The target was an Imm-5-like domain-containing protein, and the binder was a helical minibinder of 63 residues.

Target sequence: MTRRKIKLLDSDDLRNQLDSYYQVASQETCARFGRDLVEHLIELTGSKVGQEPDIEAGWAVSQACLAGQTRMHDVRQAGFKIHALAKQAENPLEQALLRVIGHAVATAHMKEHAMVASDYAIKLINLAYPDDLATVQKERQWQLDWWQDKTNYDRT

Starting binder: EVTLEQVADFFGLDDFEVDDAIELAEKEIAKAGDSPDELDKKEFFKQALKKLKEIKKKREEEN

The two are predicted to dock like this:
């Protein structure tokens, strides 16, 4: 079981269930989860951070790395730029979303970032809906449903 | 030429316990292969580990 590395109000049961799918998943599947997670959170929050040039560039580098067309170093550098945006964010919700995006982009070279991204999604929920375990459970259920839908594994 | 700021940002040290970041870096160093990309990743985590230990030591001295 993947240890949670940040402190959260969370659902251990739902997290443990989705973690079992993550453990056996390919790096490409984990990267796809990260991308879909970011899109889900952008829709949920109405955020426009996805339009930032460094984020668009990050997705391009991530995709190129998965295709064998660029180096892991380039993906790490793209991630650093996104985490630098998170450091500069004055809005805690946007900061948490930018942490999700940075880890989602990094998943292309290191699948472990997918679980960190999933946890930062819960930090975003904790910040937006303080002490609201029902909303946490709804987000973790969305994540679990993603992993249980095998058509997500086969998308190209 | 990994900086202390880049390491702090990469691990999100406002959120991550420094010991958990150290463990992750140590695991990545141990499992790295010999390809140019794997050696580059190994070098990054070696530099990151050094910075993380500096951060941990400073926090212990401040307490």
């Amino acid at each position: 079981m993947t240890r949670r590395k940040i402190k959260l109000l969370d659902s251990d049961d739902l997290r443990n269930q989705l973690d079992s799918y993550y453990q056996v998943a390919s790096q490409e599947t984990c990267a796809r989860f990260g991308r879909d997670l970011v899109e889900h959170l952008i829709e949920l929050t109405g955020s426009k951070v996805g339009q930032e040039p460094d984020i668009e560039a990050g997705w391009a580098v991530s995709q190129a790395c998965l295709a064998g067309q660029t180096r892991m170093h380039d993906v790490r550098q793209a991630g650093f730029k996104i985490h630098a945006l998170a450091k500069q964010a004055e809005n805690p919700l946007e900061q948490a979303l930018l942490r999700v995006i940075g880890h989602a982009v990094a998943t292309a070279h290191m699948k472990e970032h997918a679980m960190v991204a999933s946890d930062y999604a819960i930090k975003l929920i904790n910040l937006a809906y303080p002490d609201d375990l029902a909303t946490v459970q709804k987000e973790r259920q969305w994540q679990l449903d993603w992993w249980q839908d095998k058509t997500n594994y086969d998308r190209t | 030429e990994v900086t202390l700021e880049q390491v702090a940002d990469f691990f999100g040290l406002d959120d991550f316990e420094v010991d958990d970041a150290i463990e992750l870096a140590e695991k990545e160093i141990a499992k790295a292969g010999d390809s140019p990309d794997e050696l580059d990743k190994k070098e990054f985590f070696k530099q990151a580990l050094k910075k993380l230990k500096e951060i941990k030591k400073k926090r212990e001295e401040e307490n």

The site combined the target's basic N-terminal segment (R3, K5, I6) with a mostly helical surface. There, the nonpolar M72, F80 and M110 lay among charged residues, including R76, K87, E112 and K123. All structures and binding outcomes below are computational predictions, and none was measured. Each design was compared with its parent, the best design up to that point. Substitutions always refer to the binder.

## Design 1

E5K+E28Q+F44Q scored below the parent and gave no reliable pose. E5K put a positive charge where glutamate had paired with target K87, and F44Q removed a ring that lay against target R76 and F80. These changes may have outweighed any relief from neutralizing binder E28, near target E112.

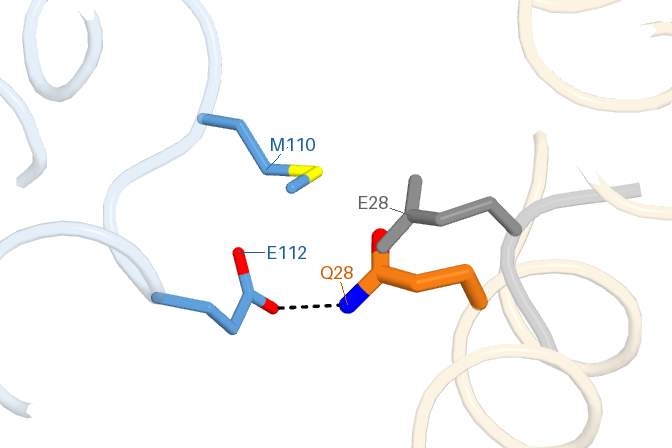
E28Q beside target M110 and E112, with the old side chain gray, the new one orange and target residues blue. Here and below, any dashes link polar atoms that lie close in one sampled model; the text follows the consensus of the predictions, so the two can differ.

## Design 2

The calculation favored D15E+F16Y+L24F, which became the parent. In helix 2, the larger F24 kept leucine's contact with target M110 and also reached E112. In the preceding loop, E15 gave up aspartate's contacts with target I6, Y120 and K123, while Y16 left K5 and I6. Elsewhere, the backbone of binder D9 gained a hydrogen bond to target H103. With losses as well as gains, the contacts did not clearly explain the improvement.

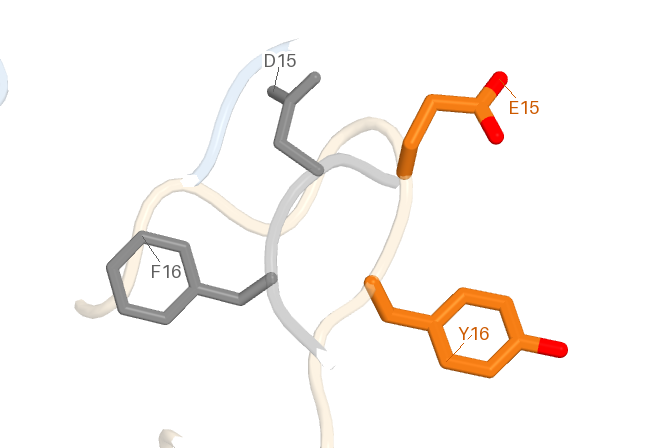
D15E and F16Y, with the old binder laid onto the new pose.

## Design 3

D20E+D37E+D40N was strongly disfavored, and its placement was uncertain. Binder D20 and D40 had formed salt bridges with target R3 and R76, while D37 hydrogen-bonded to the backbone of target M72. Lengthening two acids and neutralizing the third may have upset these pairings.

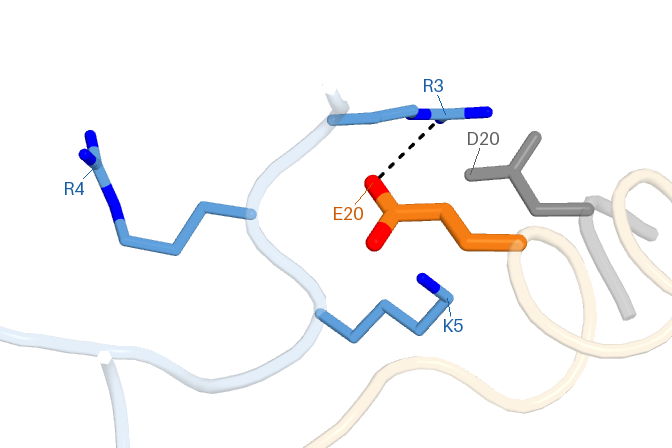
D20E with target R3, R4 and K5.

## Design 4

Q6I+D9Q+D20E scored far below the parent, without a dependable pose. In helix 1, Q6 had rested on target F80, and D9 had paired with both K87 and R99 of the target. Glutamine cannot form salt bridges, making D9Q a plausible, though not isolated, cause.

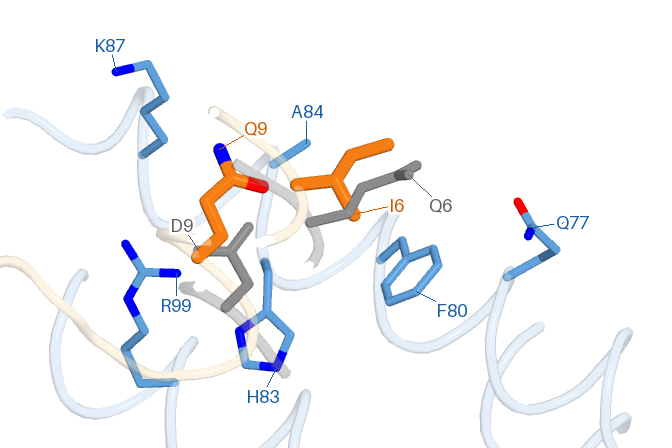
D9Q and Q6I near target F80, H83, K87 and R99.

## Design 5

The calculation strongly disfavored E5L+F24Y+D37A and settled on no clear pose. Leucine could not replace the salt bridge to target K87, nor alanine the hydrogen bond to the M72 backbone. F24Y also added a hydroxyl near target M110 and E112.

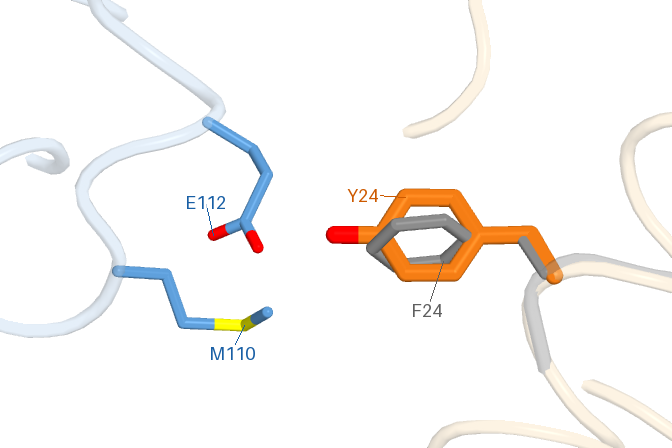
F24Y laid onto the parent's pose, beside target M110 and E112.

## Design 6

E17S+F44K also fell far below the parent, with no trustworthy pose. The loop lost an acid that had paired with target R3. In helix 3, lysine replaced the ring lying on target R76 and F80, probably trading good packing for repulsion from the arginine.

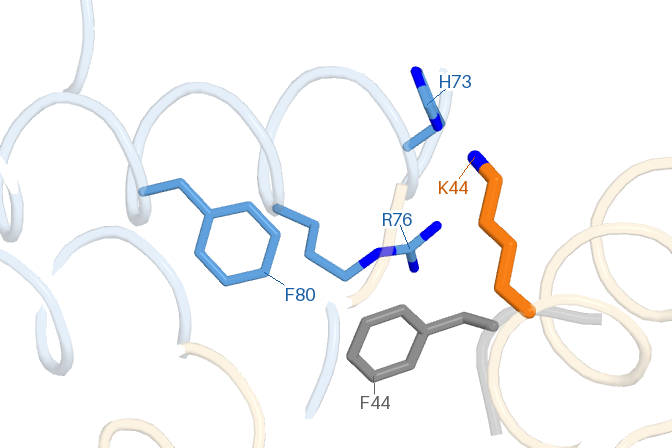
F44K laid onto the parent's pose, near target H73, R76 and F80.

## Design 7

E23A+E28N+F45L scored far above the parent and replaced it. Binder E28 had sat close to the like charge of target E112, whereas neutral N28 hydrogen-bonded to it and packed against M110. L45 retained phenylalanine's contact with target M110, and position 23 made no lasting contact in either form. The pose shifted, and binder E15 gained contacts with target Y120 and K123, including a salt bridge to the lysine. Replacing repulsion with a hydrogen bond was a likely contributor, although it was not tested alone.

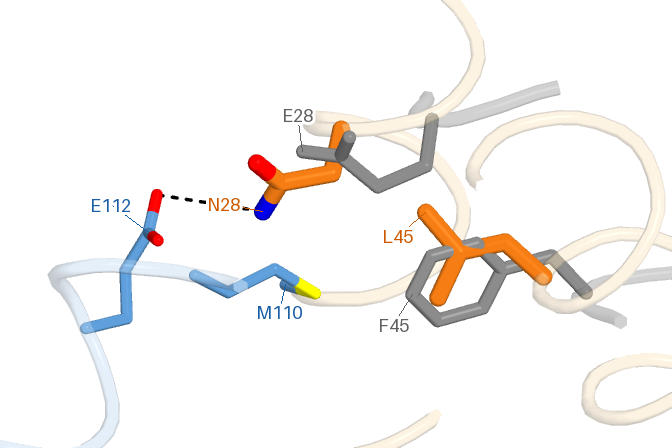
E28N and F45L with target M110 and E112.

## Design 8

G12Y+D19E was heavily disfavored. Glycine in the loop had only grazed target H103 and Y120, while tyrosine packed against both, as well as I6 and V116. Position 19 stayed out of steady contact. However, binder D14, E15 and Y16 lost their packing on target Y120, K123 and V116, respectively, suggesting that the new ring displaced its neighbors.

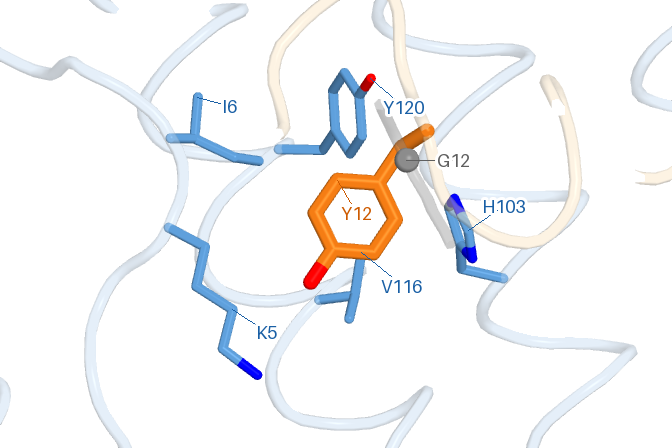
G12Y among target I6, H103, V116 and Y120.

## Design 9

Q6K+E15D+D37V scored far below the parent and could not be placed reliably. It set a lysine where glutamine had met target F80, shortened the acid paired with target K123, and removed the carboxylate bonded to the M72 backbone. Any of these could have mattered.

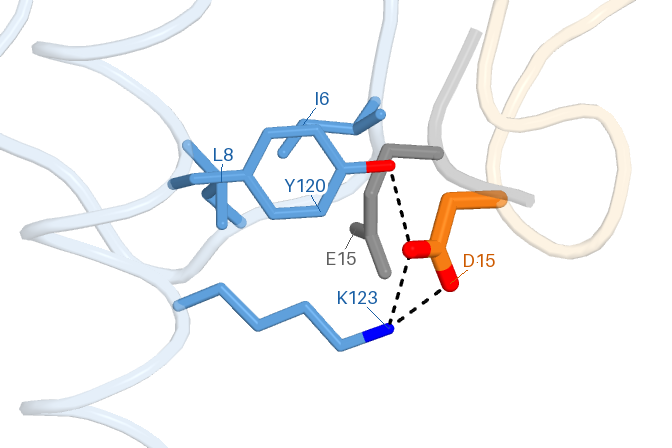
E15D near target I6, L8, Y120 and K123.

## Design 10

The calculation disfavored Q6D+D14S by a wide margin. D6 still touched target F80, but S14 lost the hydrogen bond and packing that aspartate had made with target Y120. Binder K41 and L45 also lost contact with target M72 and M110. Serine was perhaps too short to secure the loop.

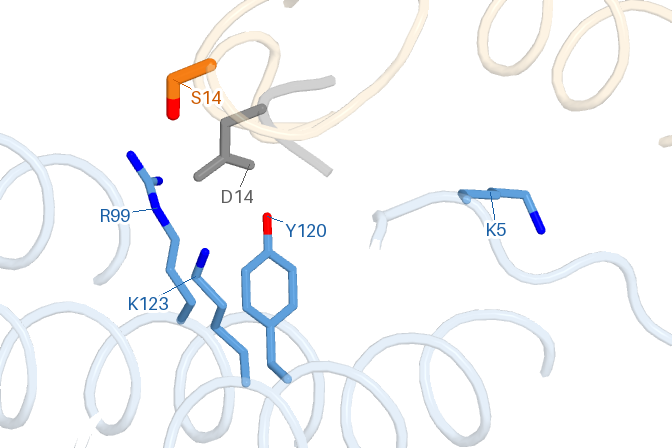
D14S near target R99, Y120 and K123.

## Design 11

L4D+F24V scored above the parent and was carried forward. Position 4 had no steady target contact before or after, although an extra acid might have suited this generally basic site. The smaller V24 kept contact with target M1 and E112 but gave up M110, and binder K41 gained a hydrogen bond to the backbone of target H109. Less bulk may have let the helices seat better.

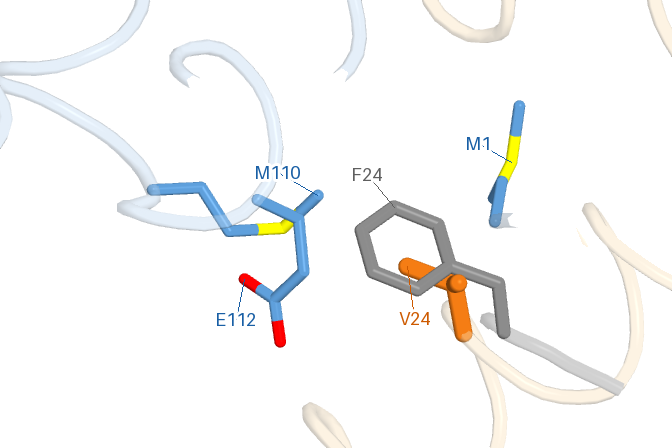
F24V with target M1, M110 and E112.

## Design 12

E15Y+F44P was strongly disfavored. Y15 spread over target R4, I6, L8 and Y120 but forfeited the salt bridge to K123. P44 still met target R76 but no longer F80, and proline also tends to distort helices. Binder F10 lost its packing on target H109 and M110. The new contacts apparently did not make up for these losses.

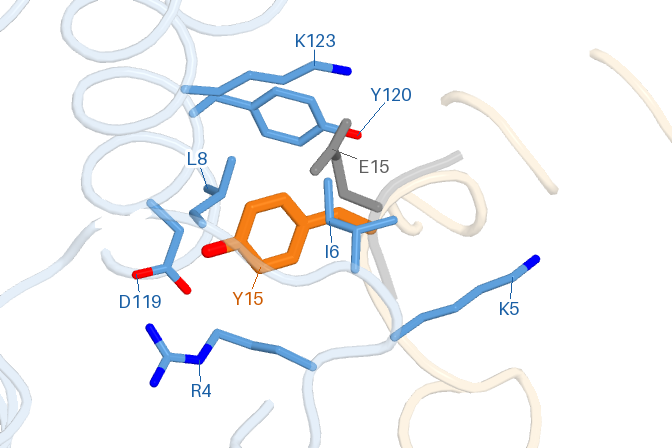
E15Y near target R4, I6, L8, Y120 and K123.

## Design 13

Q6D+D20E scored about level with the parent, which was retained. D6 preserved contact with target F80. E20 still packed on target R3 and hydrogen-bonded to the T2 backbone, though the salt bridge to R3 disappeared. This tolerance cast suspicion on D14S in design 10, and on the substitutions accompanying D20E in designs 3 and 4, although those had different parents.

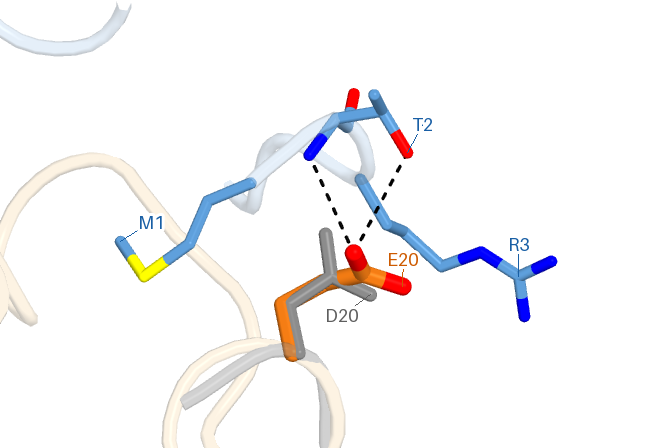
D20E with target M1, T2 and R3.

## Design 14

The calculation neither favored nor disfavored Q6W+K41M+R59S, so the parent stood. W6 lay on target F80, as glutamine had. M41 kept lysine's packing on target M72, H109 and M110 and added R76, but lost the hydrogen bond to the H109 backbone. S59 removed a positive charge near target K5. Gains and losses may have cancelled.

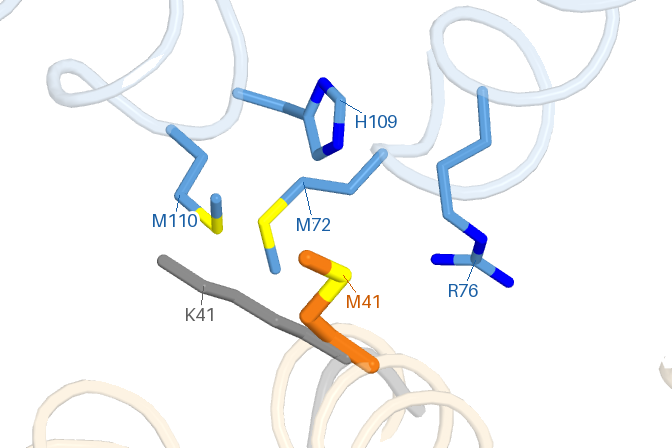
K41M among target M72, R76, H109 and M110.

## Design 15

F11H+D19L+K27L scored far below the parent, leaving the pose unresolved. The original residues had only brushed the target: F11 at M1, D19 at R3, and K27 at Q23 and E112. Such marginal contacts did not explain the loss. Histidine at position 11 may instead have disturbed the binder's own packing.

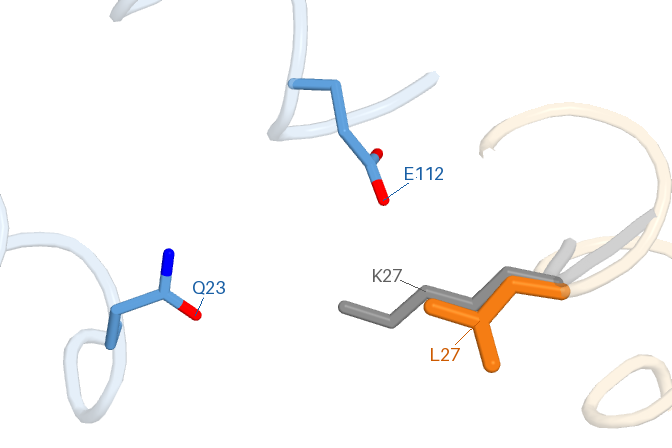
K27L laid onto the parent's pose, near target Q23 and E112.

## Design 16

Q6E+E15D+V24L was disfavored. E6 stayed on target F80, and L24 exchanged target M1 for M110. D15 kept the salt bridge to target K123 but lost the backbone pairing with K5. It also hydrogen-bonded to target Y120, while binder D14 left that tyrosine and paired with R99. The shorter acid may have drawn the loop into a less suitable arrangement.

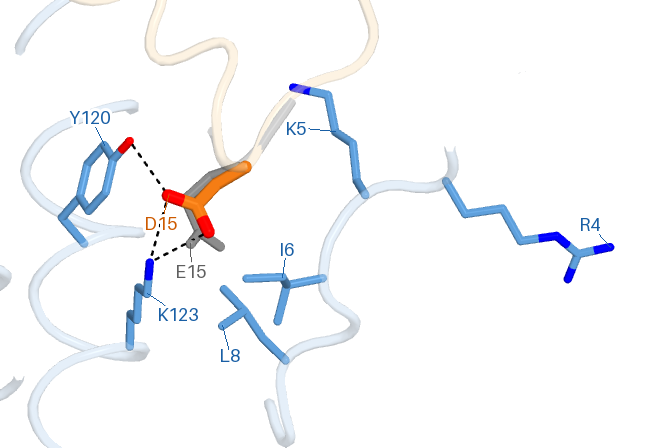
E15D near target K5, Y120 and K123.

## Design 17

F10Y+K27L scored about the same as the parent and was not kept. Y10 preserved the ring's packing on target R76, F80, H109, M110 and H113 and added a hydrogen bond to H109. L27 remained peripheral. Losses elsewhere, including the salt bridge from binder D20 to target R3, may have offset the new bond.

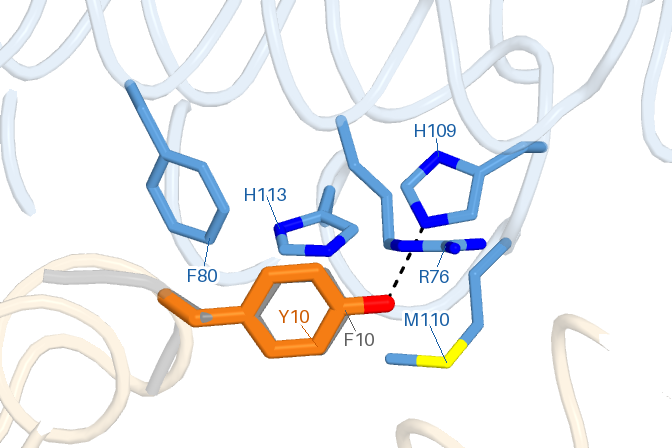
F10Y among target R76, F80, H109, M110 and H113.

## What the predictions favor

The best design overall was design 11, which scored far above the start and had a confidently predicted interface. Relative to the start, it carried L4D+D15E+F16Y+E23A+L24V+E28N+F45L.

Final binder: EVTDEQVADFFGLDEYEVDDAIAVAEKNIAKAGDSPDELDKKEFLKQALKKLKEIKKKREEEN

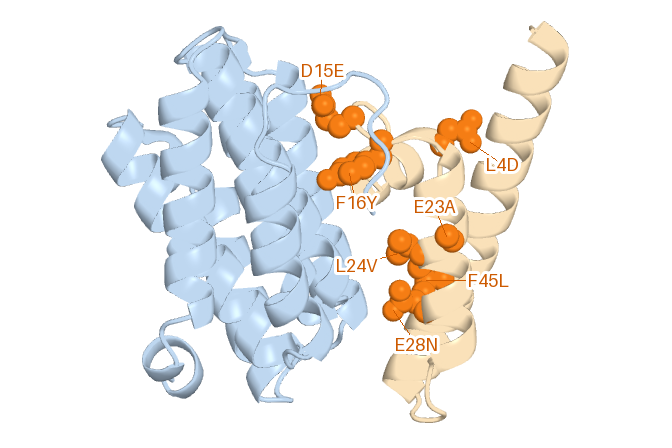
The final complex, with the target pale blue, the binder pale orange and side chains that differ from the start as orange spheres.

The predictions favored a nonpolar center, with aromatic rings at binder positions 10 and 44 against target R76 and F80, and leucine at 45 against M110. Around it, acids met the target's basic residues: binder E5 and D9 at K87, D9 also at R99, E15 at K123, D20 at R3, and D40 at R76. Binder D14 and D37 supplied hydrogen bonds to target Y120 and the M72 backbone, and Y16 bonded to target D119. Near the acidic target E112, the best design used a neutral hydrogen-bond donor at 28, a lysine at 31 and a compact valine at 24. Position 6 tolerated side chains as different as aspartate and tryptophan.

The changes to avoid appeared to be crowding the loop at G12, replacing F44, removing the acids at 5, 9, 14 or 15, altering D37, and placing an acid beside target E112. Because substitutions were always tested in groups, these preferences remain inferences about predicted binding.